# Dressing Two Helices for a Mixed Protein Surface

How does a small helical protein hold on to a surface that is greasy in one spot and charged in the next? This site is built mostly from strands. Oily side chains sit among acids, an arginine and many threonines, so a binder must cover the grease without leaving the charges and polar groups unanswered.

The target is a DUF3168 domain-containing protein from Sphingomonas: MSSPIAAAELGIFDALSAGVTLAPVFQDVPDGTTAPIVILAELSGDPIGGKGSRSLRLSLTVTTEVWQEQRQPILDLQEEVRVAIDGRKLLVDGYEVTMISAGSEARQVGPAQYFGTSTFDGFVTPA

The binder is a 63-residue minibinder, and the first working design is: MEEIELSPEQRAAFDQVYKALVRSRGLDLPEPRSPVEGLELMERASPRGYRILRYMVRTFQRR

Folding the sequences together gives this model.
């Protein structure tokens, strides 16, 4: 059984998992604390098109964390996340998902700890 | 009455994720006055978003 939001989440998760090599990707927070890590933090969709349309406008938030003293590792991880989905056409369960990067930020949150967010906007439509 | 102390950069990251979650869900939630308030507000609005914010607090406080 596949709703458009469920198909979008699966497609995005699969794309991130395939494209990100510097960290494991999770859909939910793992037990315990680990890094490096990527989490598909939130995916939401608003109906578009009306008249029983199954299309959604999507908003995606992905979080990243590394335990490193240098900034470059979190930037490298965020670039892998971006490349994995930005501007790509994802086909899953009879839907087409397209996500466009809306920005990234990274912060040093401890002496050897960086935390980042990446946001995307997009659509899922019946293919 | 929970003790959640975040450094300025940790608090900024918390607030950034909170704001992103609010925007992505179209929620009408205020900016939190404290990390505890943010967790309480998000718990009612988005269980998944709540778990992310809890993770952030946990990982930031480990050092």
């Amino acid at each position: 059984m596949s709703s458009p939001i469920a198909a979008a989440e699966l497609g995005i998760f699969d794309a991130l998992s395939a494209g990100v090599t510097l960290a494991p990707v999770f859909q939910d927070v793992p037990d315990g604390t680990t890094a490096p890590i990527v989490i598909l933090a939130e995916l939401s969709g608003d109906p578009i098109g009306g008249k029983g349309s199954r299309s959604l406008r999507l908003s995606l938030t992905v979080t990243t964390e590394v335990w490193q003293e240098q900034r470059q590792p979190i930037l490298d991880l965020q670039e892998e996340v971006r490349v994995a989905i930005d501007g790509r056409k994802l086909l899953v369960d009879g839907y087409e998902v397209t996500m466009i990067s809306a920005g990234s930020e990274a912060r040093q949150v401890g002496p050897a700890q960086y935390f980042g967010t990446s946001t995307f906007d997009g659509f899922v439509t019946p293919a | 009455m929970e003790e959640i102390e975040l450094s300025p950069e940790q608090r900024a990251a918390f607030d950034q994720v909170y704001k992103a979650l609010v925007r992505s869900r179209g929620l009408d939630l205020p900016e939190p006055r404290s990390p505890v308030e943010g967790l309480e507000l998000m718990e009612r609005a988005s269980p998944r978003g709540y778990r992310i914010l809890r993770y952030m607090v946990r990982t930031f406080q480990r050092r």

Every structure and outcome here is computed, not measured, and whether any design really binds is unknown.

The binder meets the target through helix 1 and helix 3. The target offers grease at Ile37, Ile39, Val109 and Phe115, acids at Asp28, Glu42, Glu65 and Glu105, and a base at Arg107. Each design below starts from the working design, which changes only when a design is predicted to bind more tightly.

## 1. Ile52→Val, Met56→Trp, Thr59→Tyr

On helix 3, Ile52 packs against the target's Ala41 and Met56 against Phe115, while Thr59 hydrogen-bonds to Glu65 and Gln113. What if all three are swapped, two of them for large aromatics?

Prediction: this design is predicted to bind far more weakly, and the working design stays. The model finds no reliable placement for it. The added bulk of Trp56 and Tyr59 may be hard to fit, but the three swaps can't be separated.

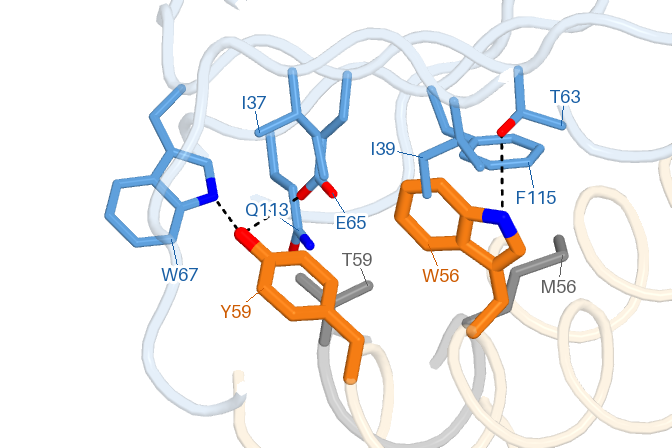
Thr59→Tyr and Met56→Trp near the target's Glu65, Gln113 and Phe115, with old side chains gray, new ones orange and target residues blue. The close-ups each come from a single predicted structure, whose polar contacts are dashed; only those that persist from model to model count as bonds in the text.

## 2. Glu9→Arg, Ala20→Met, Arg62→Ile

Glu9, on helix 1, forms a salt bridge with the target's Arg107. Ala20 lightly touches Thr61 and Thr119, and Arg62, on helix 3, hydrogen-bonds to Thr33. Can the interface absorb a reversed charge and two greasier side chains?

Prediction: the trio is predicted to bind far more weakly, so none of it is kept. No trustworthy pose emerges. Arg9 would set positive against positive at Arg107, a plausible contributor, though the blame can't be divided.

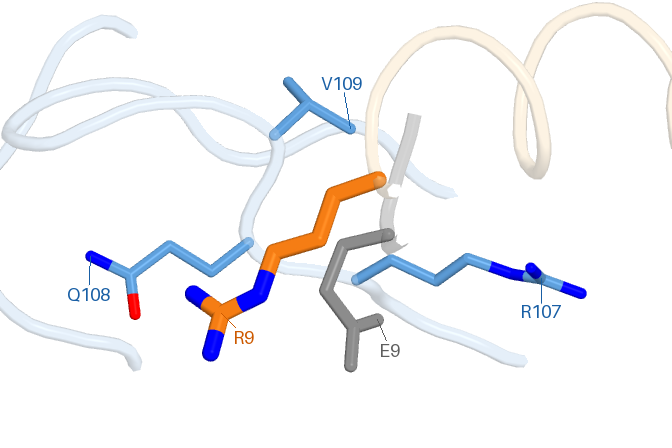
Glu9→Arg near the target's Arg107, Gln108 and Val109.

## 3. Glu9→Phe, Ala13→Met, Met56→Phe

Here Glu9 again starts out paired with Arg107. Ala13, also on helix 1, grazes Arg107, Val109 and Phe115, and Met56 packs on Phe115. Would more grease around Val109 and Phe115 help?

Prediction: far weaker binding is predicted, and the working design is unchanged. The model can't place this binder with confidence. Phe9 has no charge to offer Arg107, which may matter, but the swaps came together.

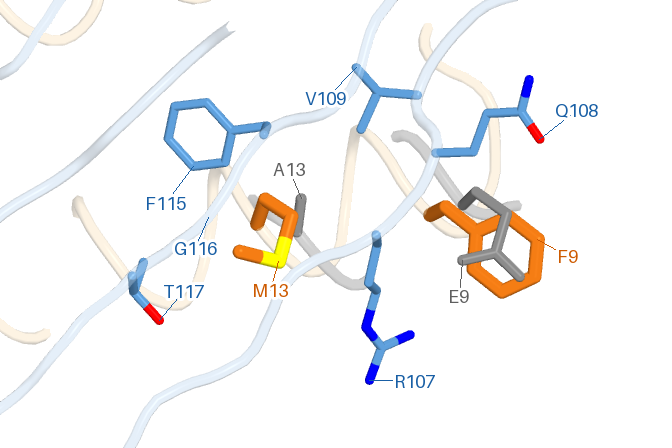
Ala13→Met and Glu9→Phe near the target's Arg107, Val109 and Phe115.

## 4. Ala20→Thr

Ala20 sits on helix 1, just touching the target's Thr61 and Thr119. What does a slightly larger, polar side chain do there?

Prediction: this single swap is predicted to bind far more weakly, and Ala20 stays. Thr20 does pack on Thr61, and Tyr55 picks up contacts with Thr33 and Ile37, but Arg62 loses Thr33. The contacts don't fully explain so large a drop; perhaps there is little room for anything beyond alanine.

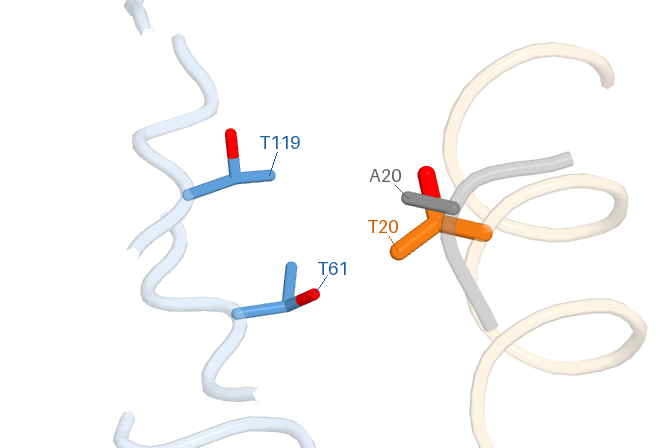
Ala20→Thr near the target's Thr61 and Thr119.

## 5. Glu9→Ser, Gln10→Glu, Gln16→Arg

All three residues lie on helix 1. Glu9 pairs with Arg107, Gln10 hydrogen-bonds to the backbone of Val109, and Gln16 hydrogen-bonds to Glu105 and Thr117. What follows from redistributing charge along this stretch?

Prediction: the design is predicted to bind far more weakly and is set aside. No dependable pose results, so there are no new contacts to read. Ser9 can't pair with Arg107, but which swap does the harm remains open.

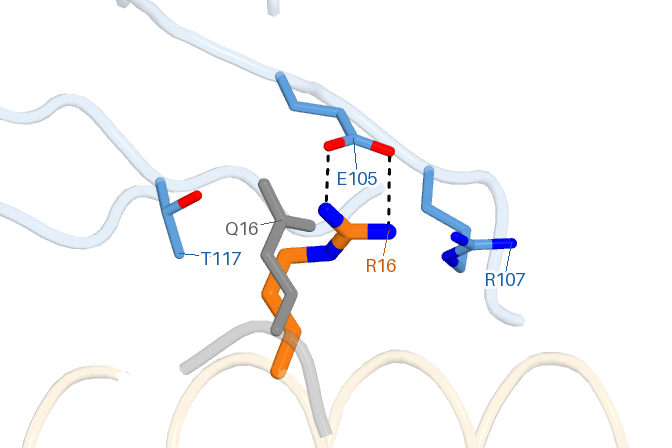
Gln16→Arg near the target's Glu105, Arg107 and Thr117.

## 6. Ser46→Glu, Arg48→Lys, Arg58→Gly

Ser46, in a loop, grazes the target's Glu42. Arg48, on helix 3, hydrogen-bonds to the backbone of Gln27, Leu40 and Ala41, and also bridges to the binder's own Glu9. Arg58 brushes Gly32 and Thr33. Is lysine a fair stand-in for arginine when its neighbors change too?

Prediction: far weaker binding is predicted, and the working design holds. Lys48 keeps its bridge to Glu9 but loses every listed target contact, while Glu46 and Gly58 find no steady partner. Glu46 also brings a second negative charge near Glu42, a likely but unproven part of the cost.

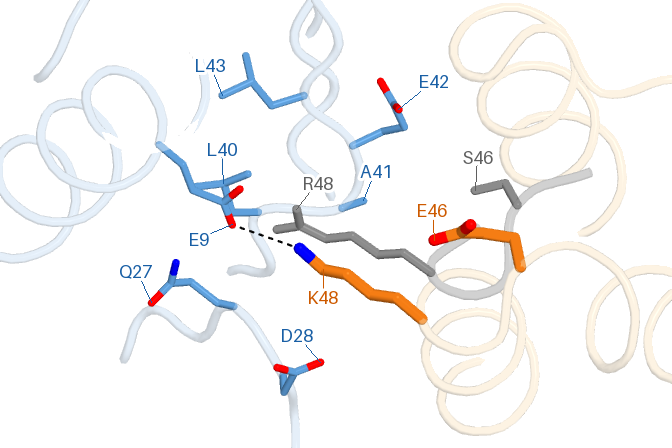
Arg48→Lys and Ser46→Glu near the target's Leu40, Ala41 and Glu42.

## 7. Val17→Ala, Tyr55→Phe, Arg58→Gln

Val17, on helix 1, packs on the target's Phe115. Tyr55, on helix 3, packs on Val29, Ile39 and Phe115 and hydrogen-bonds to Glu65, while Arg58 only brushes the surface. Can the interface give up a little bulk, a hydroxyl and a charge at once?

Prediction: the set is predicted to bind far more weakly, and nothing is carried forward. Ala17 still reaches Phe115, and Phe55 packs on Val29, Thr33, Ile37 and Ile39. What Phe55 can't do is hydrogen-bond to Glu65, a possible reason that this combination leaves untested.

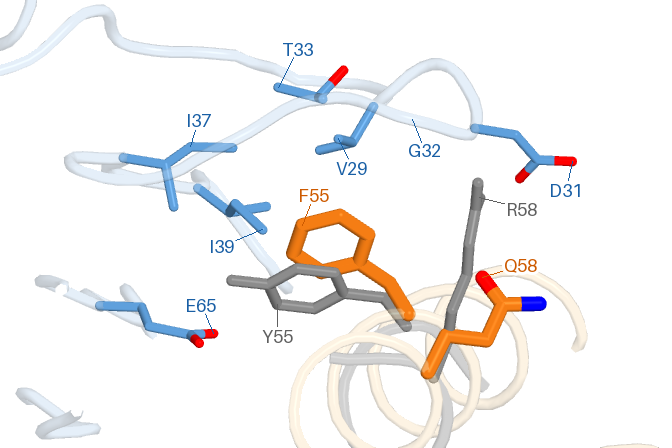
Tyr55→Phe and Arg58→Gln near the target's Val29, Ile39 and Glu65.

## 8. Tyr55→Ser

Tyr55 combines grease contacts with a hydrogen bond to Glu65. What if serine keeps a hydroxyl but drops the ring?

Prediction: this design is predicted to bind far more weakly, and Tyr55 remains. The model no longer settles on a pose. Serine is probably too small to cover the greasy patch that the ring covers.

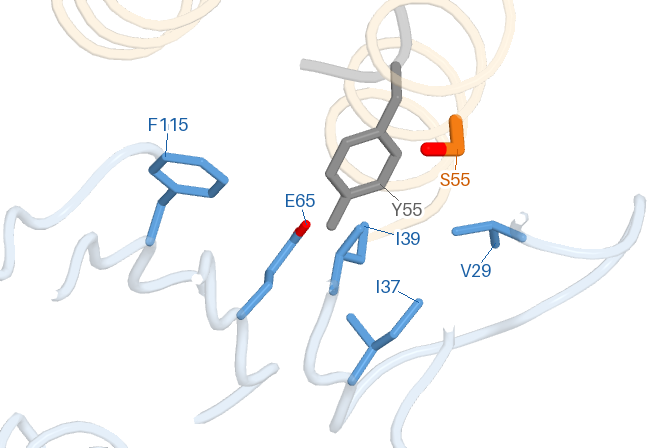
Tyr55→Ser near the target's Val29, Ile39, Glu65 and Phe115.

## 9. Glu9→Asp, Arg25→Asp, Arg62→Asp

Glu9 bridges to Arg107, Arg25 on helix 1 bridges to Glu42, and Arg62 on helix 3 hydrogen-bonds to Thr33. How does the site respond to aspartate at all three?

Prediction: the design is predicted to bind more weakly, and the working design stands. Asp9 keeps the bridge to Arg107, whereas Asp25 and Asp62 hold no steady contact. Asp25 near Glu42 places like charges together, a reasonable suspect within the trio.

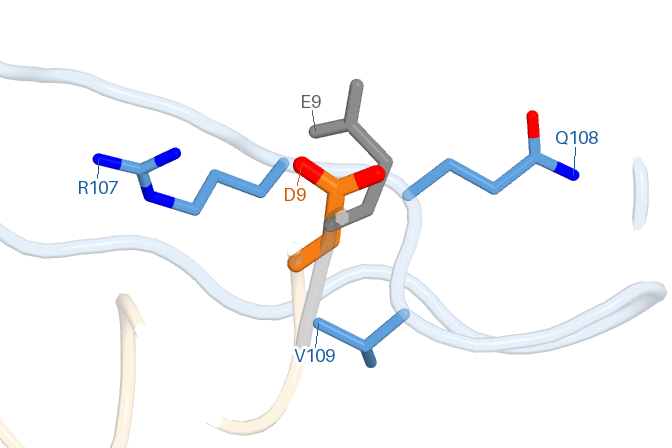
Glu9→Asp near the target's Arg107, Gln108 and Val109.

## 10. Phe60→Tyr

Phe60, on helix 3, packs on Val109 and Phe115. Does one added hydroxyl matter?

Prediction: it is predicted to bind far more weakly, so Phe60 stays. Tyr60 still packs on Val109 but loses Phe115. A polar hydroxyl may be unwelcome in this greasy spot.

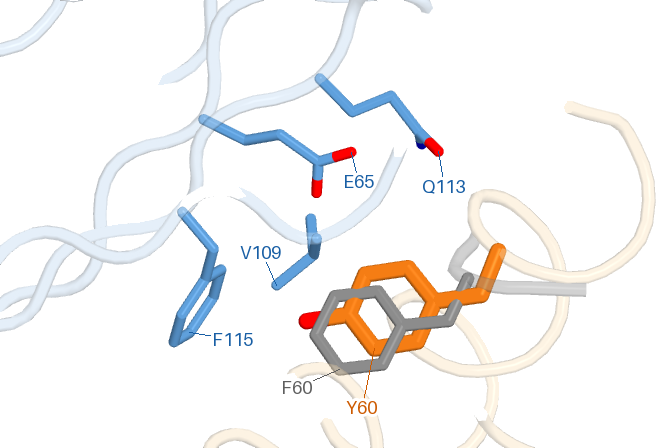
Phe60→Tyr near the target's Val109, Gln113 and Phe115.

## 11. Glu9→Asp, Thr59→Asp, Arg62→Ile

Glu9 pairs with Arg107, Thr59 hydrogen-bonds to Glu65 and Gln113, and Arg62 hydrogen-bonds to Thr33. Can an acid replace the threonine at 59 in this company?

Prediction: far weaker binding is predicted, and the swaps are dropped. No pose can be trusted. Asp59 would face the like charge of Glu65, a sensible explanation that can't be isolated here.

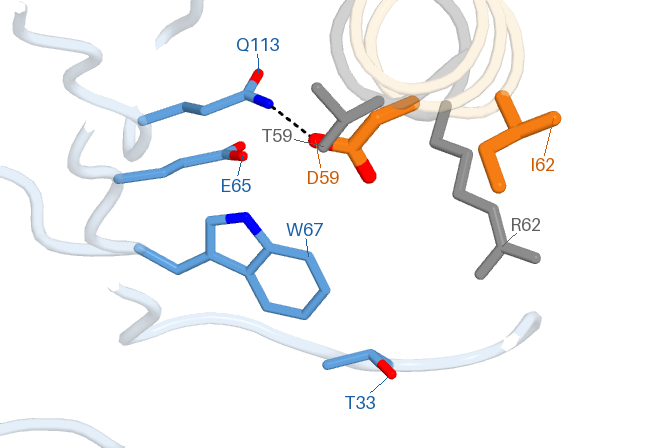
Thr59→Asp and Arg62→Ile near the target's Thr33, Glu65 and Gln113.

## 12. Gln10→Ile

Gln10, on helix 1, packs on Val109 and hydrogen-bonds to its backbone. Is grease alone enough beside a valine?

Prediction: this swap is predicted to bind far more weakly, and Gln10 is retained. The pose becomes unreliable. Isoleucine's side chain can't make the hydrogen bond, which probably counts against it.

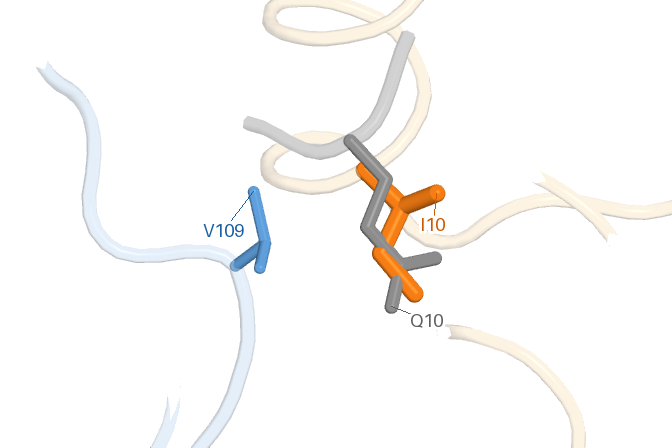
Gln10→Ile near the target's Val109.

## 13. Ala12→Trp, Gln16→Asn, Leu21→Tyr

Along helix 1, Ala12 packs on Arg107, Gln16 hydrogen-bonds to Glu105 and Thr117, and Leu21 packs on Glu42. What becomes of the helix with two big aromatics on it?

Prediction: the design is predicted to bind far more weakly and is not adopted. The binder shifts: Trp12 reaches Gln108 and Val109, Asn16 hydrogen-bonds to Arg107, and Tyr21 packs on Ala41 and Thr63. Glu9 and Gln10 lose their contacts. The aromatics' size may force the shift, though the swaps are untested singly.

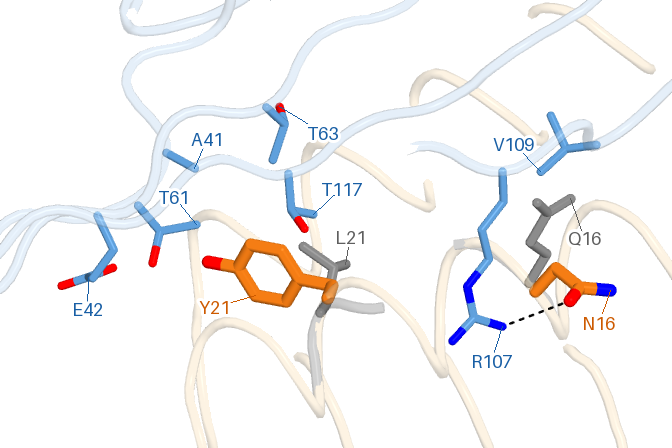
Leu21→Tyr and Gln16→Asn near the target's Ala41, Thr63 and Arg107, with the old binder laid onto the new pose.

## 14. Arg51→Tyr

Arg51, on helix 3, forms a salt bridge with the target's Asp28. Should a charged partner for an acid give way to an aromatic ring?

Prediction: this swap is predicted to bind more tightly, so Tyr51 joins the working design. Tyr51 packs on Asp28 and hydrogen-bonds to the backbone of Val29, while Arg48 now bridges to Asp28. The acid thus keeps a positive partner, which may be why the trade pays, even though Arg62 loses Thr33.

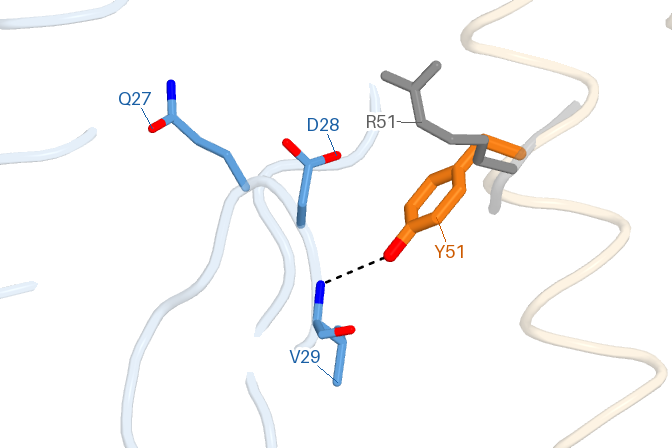
Arg51→Tyr near the target's Gln27, Asp28 and Val29.

## 15. Gln10→Met, Ala20→Ile, Arg25→Gly

With Tyr51 in place, Gln10 still hydrogen-bonds to the backbone of Val109, Ala20 lies close to Thr61 and Thr119, and Arg25 bridges to Glu42. Can helix 1 trade polarity for grease and flexibility?

Prediction: the trio is predicted to bind far more weakly, leaving the working design as it was. No firm pose appears. Met10 can't replace glutamine's hydrogen bond, one likely factor among three.

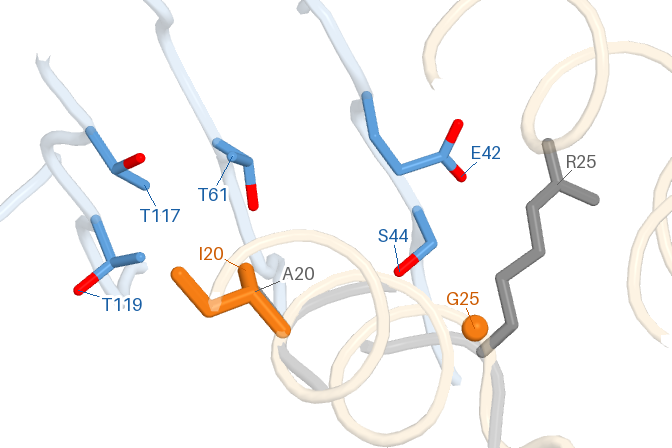
Arg25→Gly and Ala20→Ile near the target's Glu42, Thr61 and Thr119, with the variant laid onto the earlier design's pose.

## 16. Tyr55→Phe

In the working design, Tyr55 packs on Val29 and Ile39 and hydrogen-bonds to Glu65. What is its hydroxyl worth when nothing else changes?

Prediction: the design is predicted to bind far more weakly, and Tyr55 stays. The model loses its confident placement. Since the hydroxyl is all that is removed, losing the hydrogen bond to Glu65 is the likely reason.

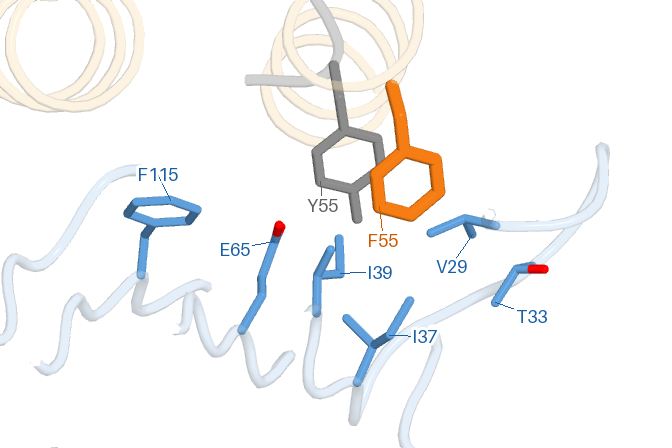
Tyr55→Phe near the target's Val29, Ile39 and Glu65.

## 17. Arg25→Leu

Arg25 packs on Glu42 and forms a salt bridge with it. Could leucine keep the packing without the charge?

Prediction: it is predicted to bind far more weakly, and Arg25 is kept. No secure pose is found. A bulky greasy side chain is probably a poor neighbor for an acid.

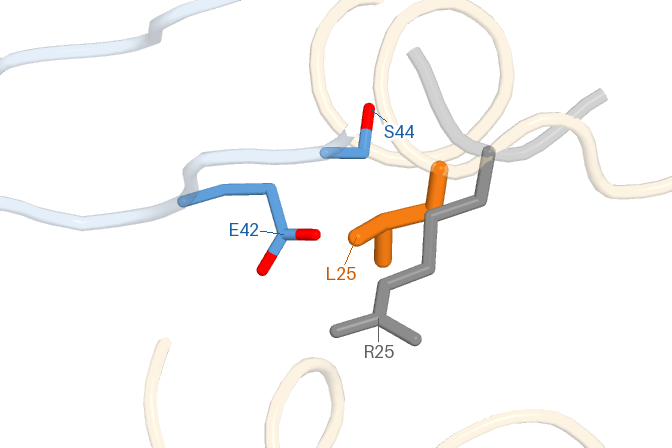
Arg25→Leu near the target's Glu42 and Ser44, with the variant laid onto the earlier design's pose.

## 18. Arg25→His, Tyr51→Arg, Arg63→Ser

Arg25 bridges to Glu42, Tyr51 packs on Asp28 and hydrogen-bonds to the backbone of Val29, and Arg63, in the end loop, packs on Trp67 and Gln113. What if position 51 goes back to arginine while two other arginines leave?

Prediction: far weaker binding is predicted, and Tyr51 remains. Arg51 regains its bridge to Asp28 and Ser63 hydrogen-bonds to Gln113, but His25 holds nothing steadily. Losing Tyr51 fits the drop, without being proved as its cause.

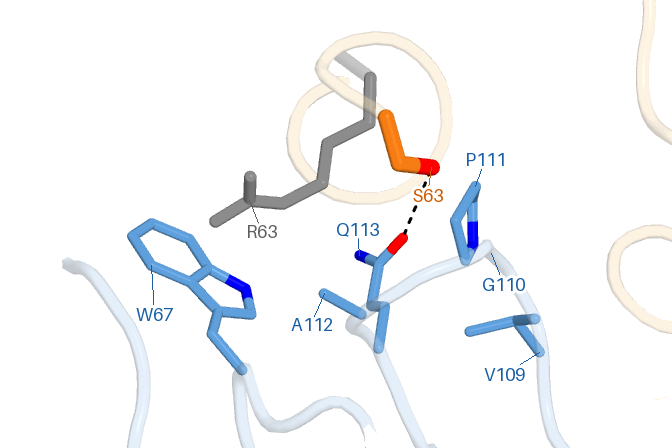
Arg63→Ser near the target's Trp67, Ala112 and Gln113.

## 19. Gln16→Ala, Arg25→Ala, Phe60→Val

Gln16 hydrogen-bonds to Glu105, Arg25 bridges to Glu42, and Phe60 packs on Val109 and Phe115. Can three side chains be trimmed together?

Prediction: the design is predicted to bind more tightly, and all three swaps are carried forward. Ala25 still packs on Glu42 and Val60 on Val109, while Val17 gains Phe115 and Thr117. Glu9 loses its bridge to Arg107. Smaller side chains may let helix 1 sit better against the grease, but no single swap earns the credit.

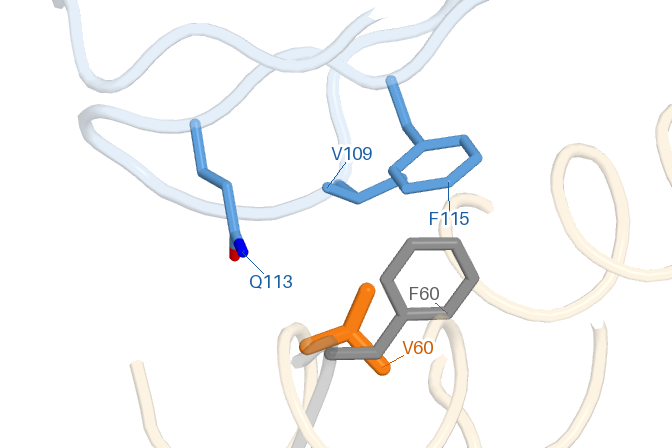
Phe60→Val near the target's Val109, Gln113 and Phe115.

## What this target wants from a binder

The best design overall is the last one, carrying Ala16, Ala25, Tyr51 and Val60: MEEIELSPEQRAAFDAVYKALVRSAGLDLPEPRSPVEGLELMERASPRGYYILRYMVRTVQRR

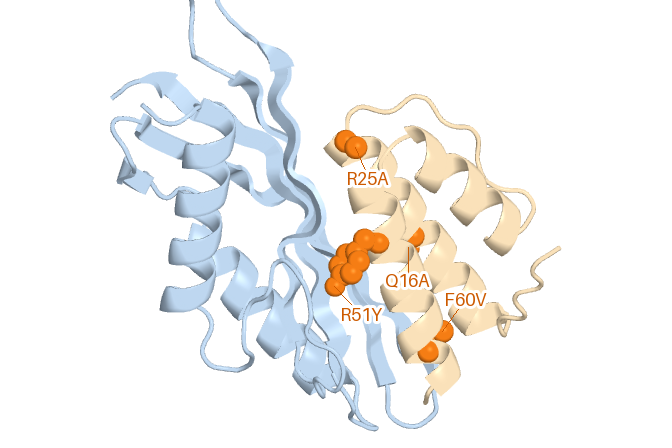
The whole final complex, with the target pale blue, the binder pale orange and the side chains that differ from the start shown as orange spheres.

The predictions favor a tyrosine at 55 above all: it needs both its ring, for Val29, Ile39 and Phe115, and its hydroxyl, for Glu65. Phenylalanine and serine each fail there alone. They also favor tyrosine at 51, beside Asp28 and Val29, with Arg48 nearby to answer Asp28's charge.

On helix 1, position 10 wants a side chain that can both pack on Val109 and hydrogen-bond to its backbone, as glutamine does. Position 20 wants to stay small. Position 25 seems to tolerate alanine but not leucine beside Glu42, though alanine was tried only in company. At 60, a purely greasy side chain looks best; valine's success is likewise shared, while tyrosine fails alone.

Two cautions remain. Extra bulk at 12, 21, 56 or 59 appears only in failing combinations, as does negative charge near Glu42 or Glu65, so both are best avoided but not proven harmful. And not every polar contact is essential: the best design does without Glu9's bridge to Arg107 and Arg62's hydrogen bond to Thr33. What the predictions reward is a close fit over the grease, with polar groups where the target can answer them.